User: The target is ketosteroid isomerase, with the sequence: MKPFHFLAAMALILTVGCNAVGQTSVHNETPAPSKKAVVEASFQQWQDGTGSPFELLSEDMRWTISGFNTYAGTYTREPFEEELIAPFSERVEEPLRPTQWQVYEDDDVVIIHFDAETTLINGEQYRNSYAWFFTFEDEEVTEVTAFLDMPAFEEVLEIEVRQPMN

The starting minibinder is: SALEEVRRMSDSEVLKARARARRLVPTYRDLLRSARERGFSPKIVDYIEQLLAESREQFRLAYEVVRERFGDEASEPPA

In silico complex, binder last:
Amino acid sequence: MKPFHFLAAMALILTVGCNAVGQTSVHNETPAPSKKAVVEASFQQWQDGTGSPFELLSEDMRWTISGFNTYAGTYTREPFEEELIAPFSERVEEPLRPTQWQVYEDDDVVIIHFDAETTLINGEQYRNSYAWFFTFEDEEVTEVTAFLDMPAFEEVLEIEVRQPMN
Amino acid sequence: SALEEVRRMSDSEVLKARARARRLVPTYRDLLRSARERGFSPKIVDYIEQLLAESREQFRLAYEVVRERFGDEASEPPA
């Protein structure tokens, strides 16, 4: 089994999100869609495999994992990708997908509460419930605060992937 | 009823339901604290309060069924 197959799928999603930041977009949107509608569309695209809410993130975004655990703290784009997303991607058989969500908007903040699931490389099912606060500046998300079942996430990161090089 | 639904769970399912609810209660409590400290609108705060209340009720129901099946020593107190 070639691990780059799974990384390529997750990396493609992240690459599209990261690389598209300055490119995306701009159809004649008068009136512009609400921030709630933008987030809902991104989650529908994520569920369908045609896009990702990570495409909403500004280049200088900050992602905060809430709680008292090894992974709690604030991440900029590169540490977020290297320390959370890539290690998780190596441990899934297929990309994580949301299964249901509820979205609320207040001024420049959108909160989305959602469930998501995937199959792990050890054959087990991963299921989690998340709440993300998206803080918008204009049409980009500059801050995210994330709440989830962190022990469930941490167990994924402990799955052995490959024999270490050495 | 919600209790009857929990009572139809297998032993494994009800233990998992209690464990998940137990972890989500403090998570939603922290979410609520963050939303209040940041001054989010009443509609967002009300939604989060509902999430917390639902998680507490699910924990209470799962806790009660676990206590009925496995006795008090296997139970966790309500959050």

Reply: Every structure and outcome here comes from computer prediction, with nothing measured in a lab.

User: In the first trial, is binding gained or reduced by changing the binder's arginine 23 to lysine and leucine 51 to glutamate?

Reply: Reduced, according to the prediction. These positions lie in the binder's second and third helices, respectively. Neither design is placed reliably on the target, so contacts cannot explain the drop. The starting design remains the reference, on which the next trial is built and against which it is judged.

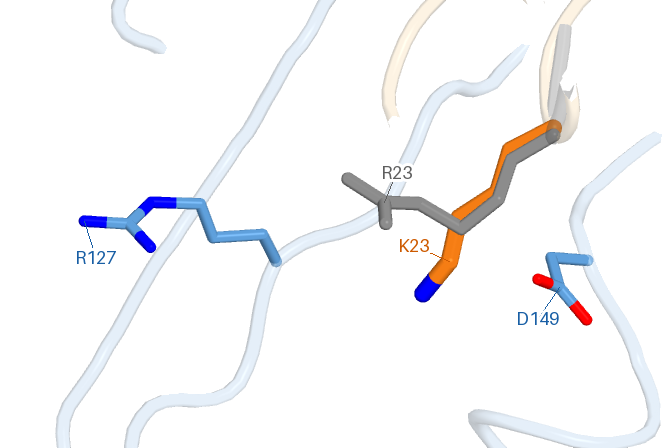
Arginine 23 to lysine, with the old binder laid onto the new pose, the old side chain gray, the new one orange and target Arg127 and Asp149 blue. Only one of the repeated predictions is pictured each time, with dashes for its possible hydrogen bonds; the discussion ignores those that don't recur across predictions.

User: Briefly, how do leucine 24 to valine and tyrosine 47 to glutamine change binding?

Reply: They are predicted to leave it as is. Both side chains shrink, one in the second helix and one in the third, and there is still no dependable interface to interpret. Neither substitution is kept.

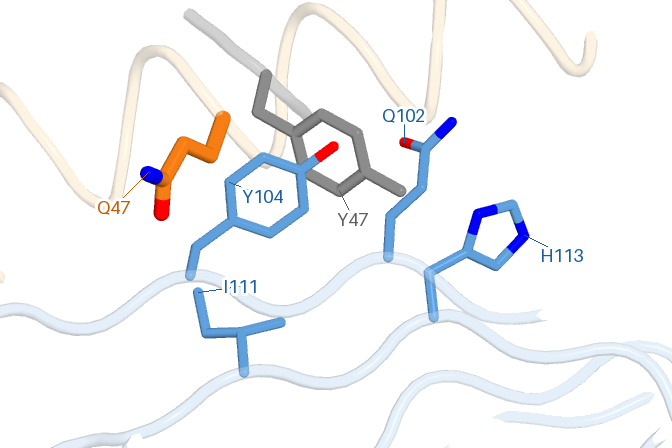
Tyrosine 47 to glutamine, with target Gln102, Tyr104, Ile111 and His113.

User: Is the interaction likely to be reinforced by leucine 51 to isoleucine?

Reply: Yes, likely reinforced, and by a large margin. The binder now takes up a well-defined position, with Ile51 in its third helix resting against target His113. Isoleucine is as large as leucine and similarly hydrophobic, but branches closer to the backbone, so its shape may suit this spot better. That contact alone hardly explains so large a gain. This design becomes the reference.

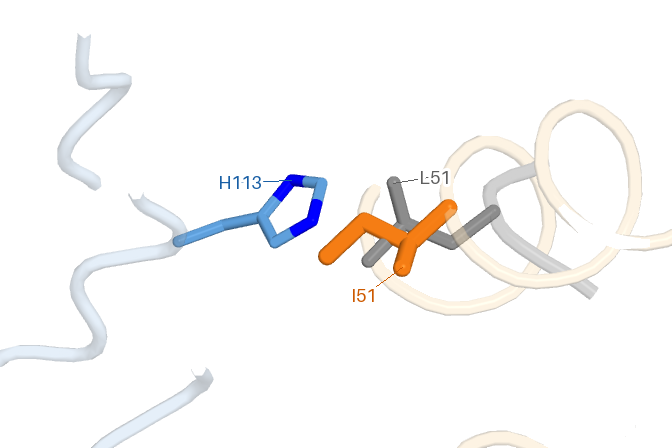
Leucine 51 to isoleucine, with target His113.

User: Is threonine 27 to alanine, with phenylalanine 40 to leucine, an upgrade over the reference?

Reply: No, it's a predicted downgrade. In the second helix, Thr27 lies against target Phe147 and Leu148, which alanine only grazes. In the following loop, Phe40 meets target Val109 and Phe133, while leucine reaches only Phe133. Binder Tyr28 also loses hydrogen bonds to target Ser129 and the Tyr130 backbone. Despite some new packing elsewhere, the smaller side chains may cover the surface less well, though either could be responsible. The reference stands.

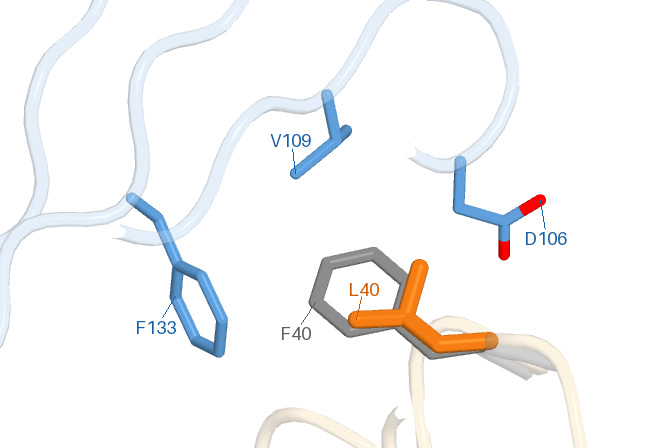
Phenylalanine 40 to leucine, with target Asp106, Val109 and Phe133.

User: With tyrosine 28 to histidine and phenylalanine 40 to asparagine, is binding tightened or loosened?

Reply: Loosened, by the look of the prediction. Tyr28, in the second helix, hydrogen-bonds to target Ser129 and Tyr130, whereas histidine just brushes target His113. Binder Asn40 scarcely reaches target Val109 and Phe133, a hydrophobic patch that probably suits a ring better than a small amide. The two effects cannot be separated here, and both substitutions are dropped.

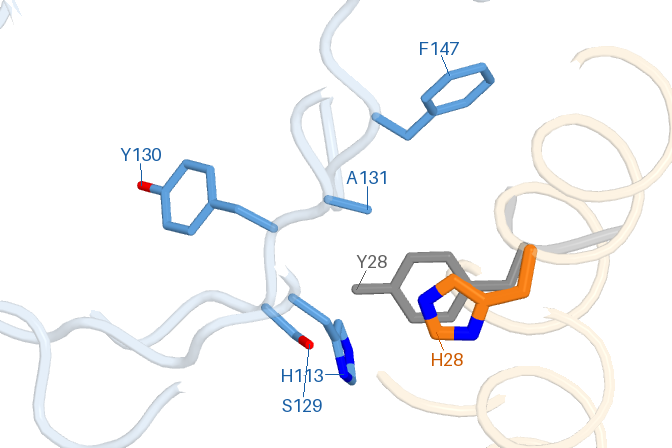
Tyrosine 28 to histidine, with target His113, Ser129, Tyr130, Ala131 and Phe147.

User: How would binding shift with arginine 23 to histidine and leucine 31 to methionine?

Reply: It is predicted to strengthen. Binder His23 trades arginine's salt bridge with target Asp149 for a hydrogen bond and stays against target Pro151. Further along the second helix, flexible Met31 covers target Ala131, Phe133 and Phe147, as leucine does. Binder Lys16 gains a salt bridge with target Glu124, and binder Tyr28 moves its hydrogen bonding to target His113. Neither substitution can take sole credit, and both enter the reference.

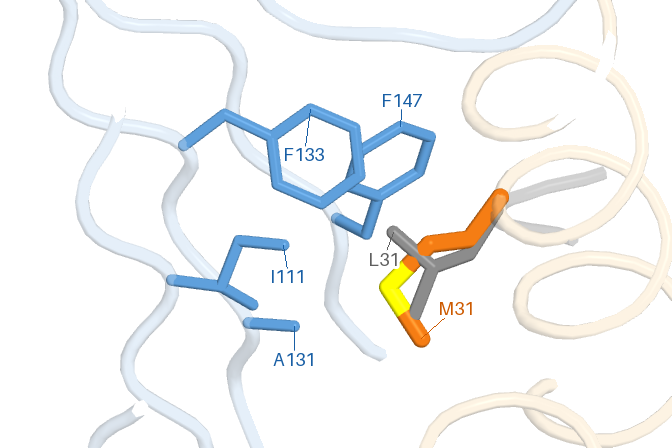
Leucine 31 to methionine, with target Ile111, Ala131, Phe133 and Phe147.

User: Is binding gained or reduced with leucine 24 to glutamate and tyrosine 28 to tryptophan?

Reply: Reduced, as modelled. Binder Leu24 sits against target Leu148 and Asp149. Glutamate instead hydrogen-bonds to target His113 and Ser129, but brings its negative charge near target Asp115. Binder Trp28 lies on target Ile111, His113 and Ala131 without tyrosine's hydrogen bond, and the whole binder shifts. Repulsion and lost packing may outweigh the new contacts. The reference is unchanged.

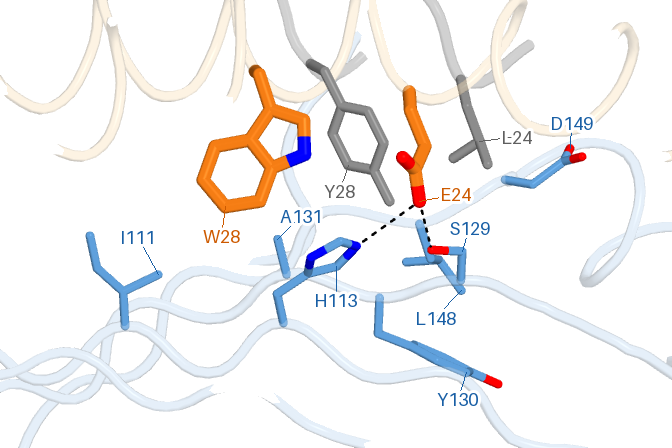
Tyrosine 28 to tryptophan and leucine 24 to glutamate, with target residues including His113, Ser129, Leu148 and Asp149.

User: What do methionine 31 to alanine and arginine 38 to lysine do to binding?

Reply: They leave predicted binding about where it is. Of methionine's target partners, Ala31 retains only Phe147. Late in the second helix, Lys38 lacks arginine's hydrogen bond to target Thr145. Other binder residues may compensate, as Tyr28 settles onto target Ala131 and Phe147, and Tyr47 onto target Ile111. The reference keeps Met31 and Arg38.

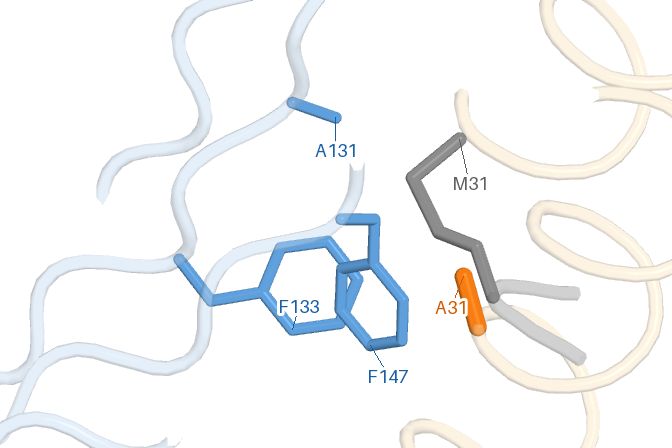
Methionine 31 to alanine, with target Ala131, Phe133 and Phe147.

User: Are arginine 20 to histidine and threonine 27 to alanine likely to reinforce the interaction?

Reply: Yes, it is expected to be reinforced. In the second helix, Arg20 only skims target Arg127 and Asp149, while histidine fits against target Asn128 and hydrogen-bonds to Asp149. Ala27 again gives up most of threonine's packing, but binder Leu24 and Asp30 gain contact with target Ser129 and Phe147, respectively. The compact histidine is a plausible contributor, though it is not tested alone. Both substitutions are carried forward.

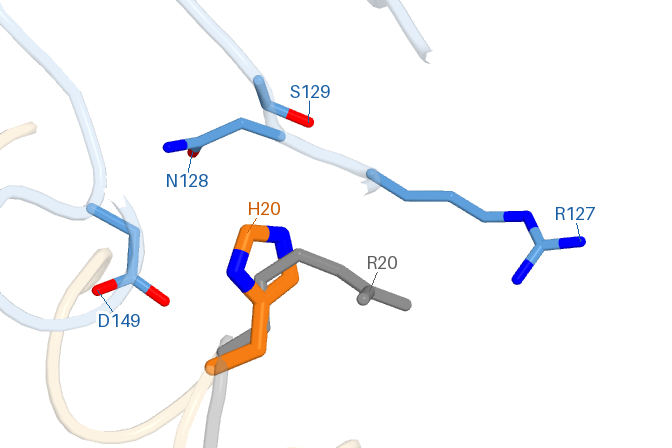
Arginine 20 to histidine, with target Arg127, Asn128, Ser129 and Asp149.

User: Is leucine 24 to alanine, with methionine 31 to glutamine, an upgrade for binding?

Reply: No, it's a large downgrade in the prediction. In the reference, Leu24 contacts target Ser129, Leu148 and Asp149, and Met31 covers target Ala131, Phe133 and Phe147. With one shortened and the other made polar, the binder has no reliable placement, perhaps because too much hydrophobic contact goes at once. The pair is discarded.

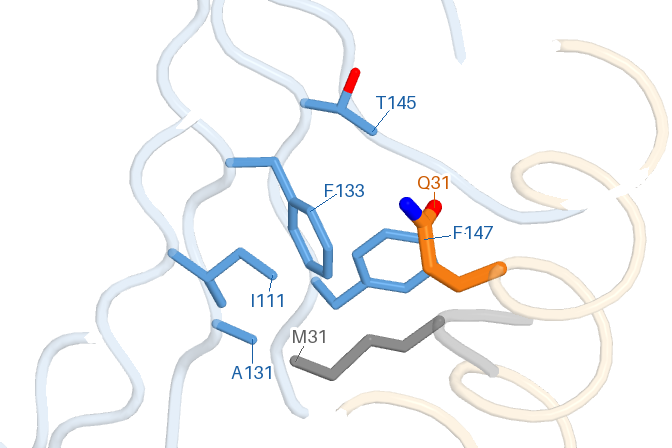
Methionine 31 to glutamine, with target Ile111, Ala131, Phe133, Thr145 and Phe147.

User: With tyrosine 28 to histidine alone, is binding tightened or loosened?

Reply: Seemingly neither, going by the prediction. Tyrosine leans on target His113 and hydrogen-bonds to it, while histidine hardly touches it. Binder Ile48 gains contact with target Phe133, which may offset the loss. This hints that binder Asn40 is the costlier half of the earlier pair, although the reference has since changed. Tyr28 stays.

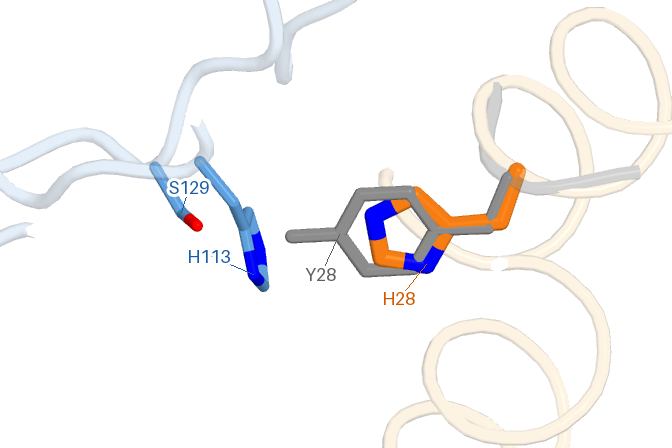
Tyrosine 28 to histidine, with target His113 and Ser129.

User: How would binding shift if the binder took on aspartate 30 to tyrosine and serine 34 to glutamine?

Reply: It would be expected to weaken. Both sit in the second helix. Asp30 rests on target Phe147, but tyrosine meets target Ser66 instead, while Gln34 presses on Phe147, which serine only grazes. Hydrogen bonds form elsewhere, but the one between binder Tyr47 and target His113 is lost. The added bulk may disturb the fit, and neither substitution is kept.

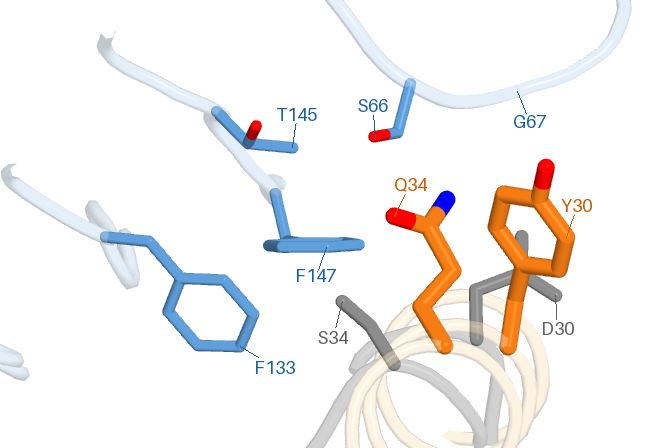
Aspartate 30 to tyrosine and serine 34 to glutamine, with target Ser66, Gly67, Phe133, Thr145 and Phe147.

User: Is binding gained or reduced with glycine 39 to alanine and isoleucine 51 to glutamine?

Reply: Predicted binding is reduced. In the binder's loop, Ala39 loses glycine's faint contact with target Asp106. Gln51 still meets target His113, but binder Lys43 comes off target Tyr104. The loop may need glycine's flexibility, or position 51 may prefer isoleucine's shape and nonpolar surface; the contacts do not settle which. The reference holds.

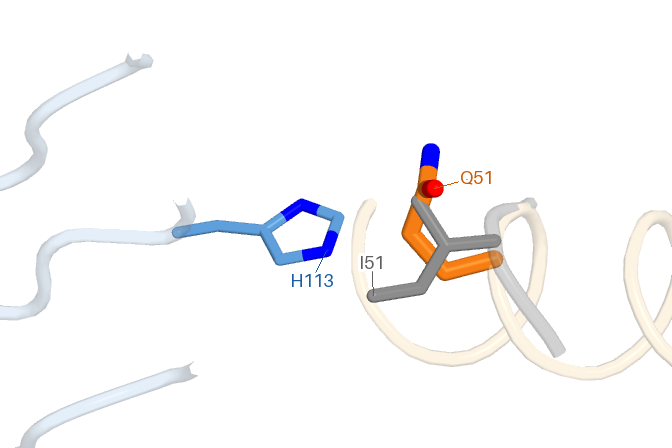
Isoleucine 51 to glutamine, with target His113.

User: Explain briefly how arginine 38 to proline changes binding.

Reply: It erodes predicted binding. In this reference, Arg38 hydrogen-bonds to target Thr135, whereas proline makes no lasting contact. Proline also lacks a backbone amide hydrogen and may distort the end of the helix. That would fit the rearranged contacts elsewhere, including binder Phe40 leaving target Ile111. Arg38 is retained.

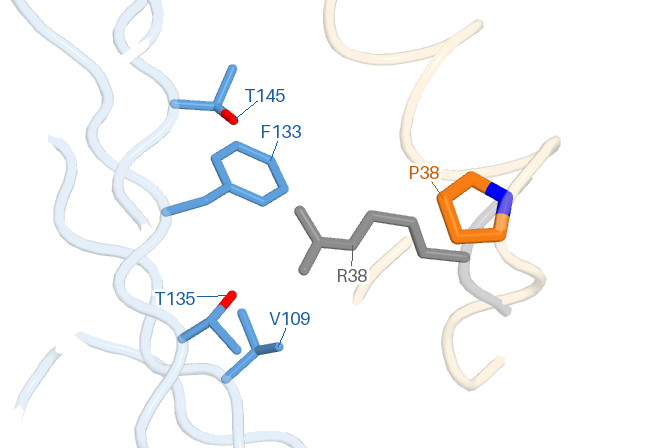
Arginine 38 to proline, with target Val109, Phe133, Thr135 and Thr145.

User: Is the interaction likely to be reinforced by alanine 19 to phenylalanine and alanine 35 to glutamate?

Reply: No, it is predicted to be severely undermined. These second-helix alanines lightly touch target Asp149 and Phe133, respectively, and once they are replaced no trustworthy arrangement emerges. A bulky ring may crowd the interface, or a charge may sit poorly beside hydrophobic Phe133. Both alanines stay.

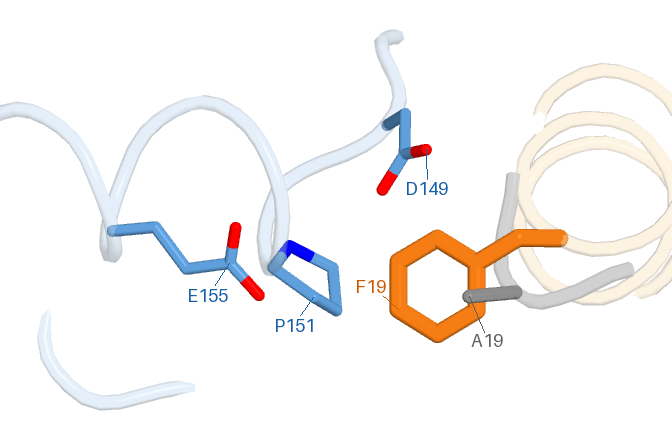
Alanine 19 to phenylalanine, with target Asp149, Pro151 and Glu155.

User: Is leucine 24 to tyrosine, with arginine 38 to alanine, an upgrade over the reference?

Reply: No, it's a steep predicted downgrade. The substitutions replace the leucine lying on target Ser129, Leu148 and Asp149 and the arginine bonded to target Thr135, and the binder's position becomes uncertain. Tyrosine may be too large for leucine's space, and alanine has no side-chain donor for that bond, but their shares are unknown. Neither is adopted.

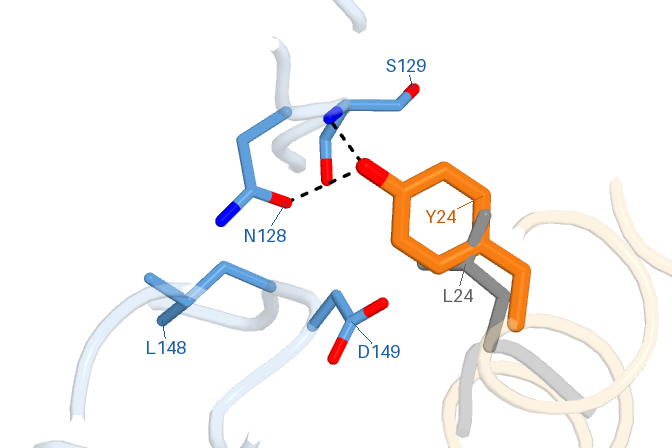
Leucine 24 to tyrosine, with target Asn128, Ser129, Leu148 and Asp149.

User: With serine 34 to alanine, is binding tightened or loosened?

Reply: Seemingly neither, as computed. Both small side chains only brush target Phe133 and Phe147, suggesting that the serine hydroxyl adds little. The reference keeps Ser34.

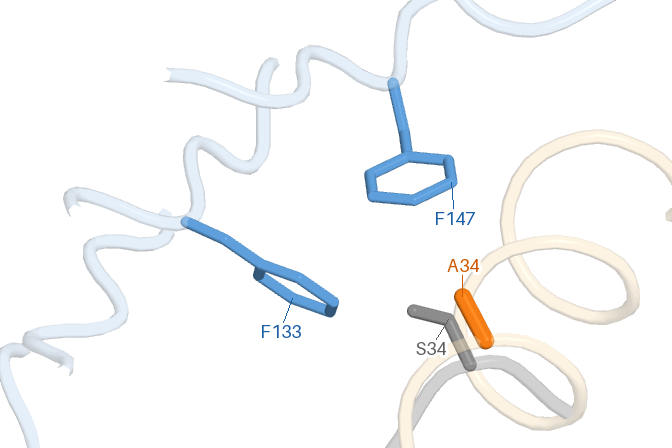
Serine 34 to alanine, with target Phe133 and Phe147.

User: Which design comes out best overall?

Reply: The best combines arginine 20 to histidine, arginine 23 to histidine, threonine 27 to alanine, leucine 31 to methionine and leucine 51 to isoleucine. It has a confidently modelled interface and is predicted to bind far better than the start.

Its sequence is: SALEEVRRMSDSEVLKARAHARHLVPAYRDMLRSARERGFSPKIVDYIEQILAESREQFRLAYEVVRERFGDEASEPPA

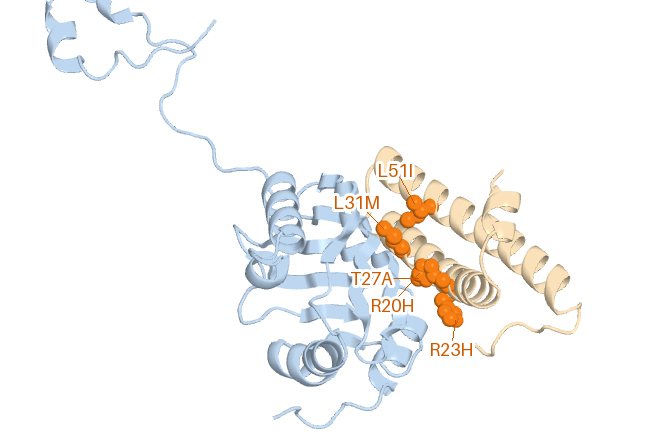
The final complex, with the target pale blue, the binder pale orange and side chains that differ from the start as orange spheres.

User: What does this target want from a binder?

Reply: The predictions favor hydrophobic cover across the target's strands. Binder Leu24 lies on target Leu148, Met31 on target Ala131, Phe133 and Phe147, and Phe40 on target Val109, Ile111 and Phe133. The third helix lays Lys43, Ile44 and Tyr47 against target Tyr104, and Ile51 against target His113. That isoleucine is the only gain traced to a single substitution.

Around this core, they favor hydrogen-bonding side chains: binder His20 and His23 for target Asp149, binder Tyr28 and Tyr47 for target His113, and binder Arg38 for target Thr135. Histidine is tolerated at binder position 28, as is alanine at 34, or at 31 alongside Lys38.

They disfavor proline at binder position 38. On the less certain evidence of paired substitutions, they also argue against replacing Leu24 or Phe40, adding bulk at 19, 30 or 34, and placing glutamine at 31 or 51 or glutamate at 35.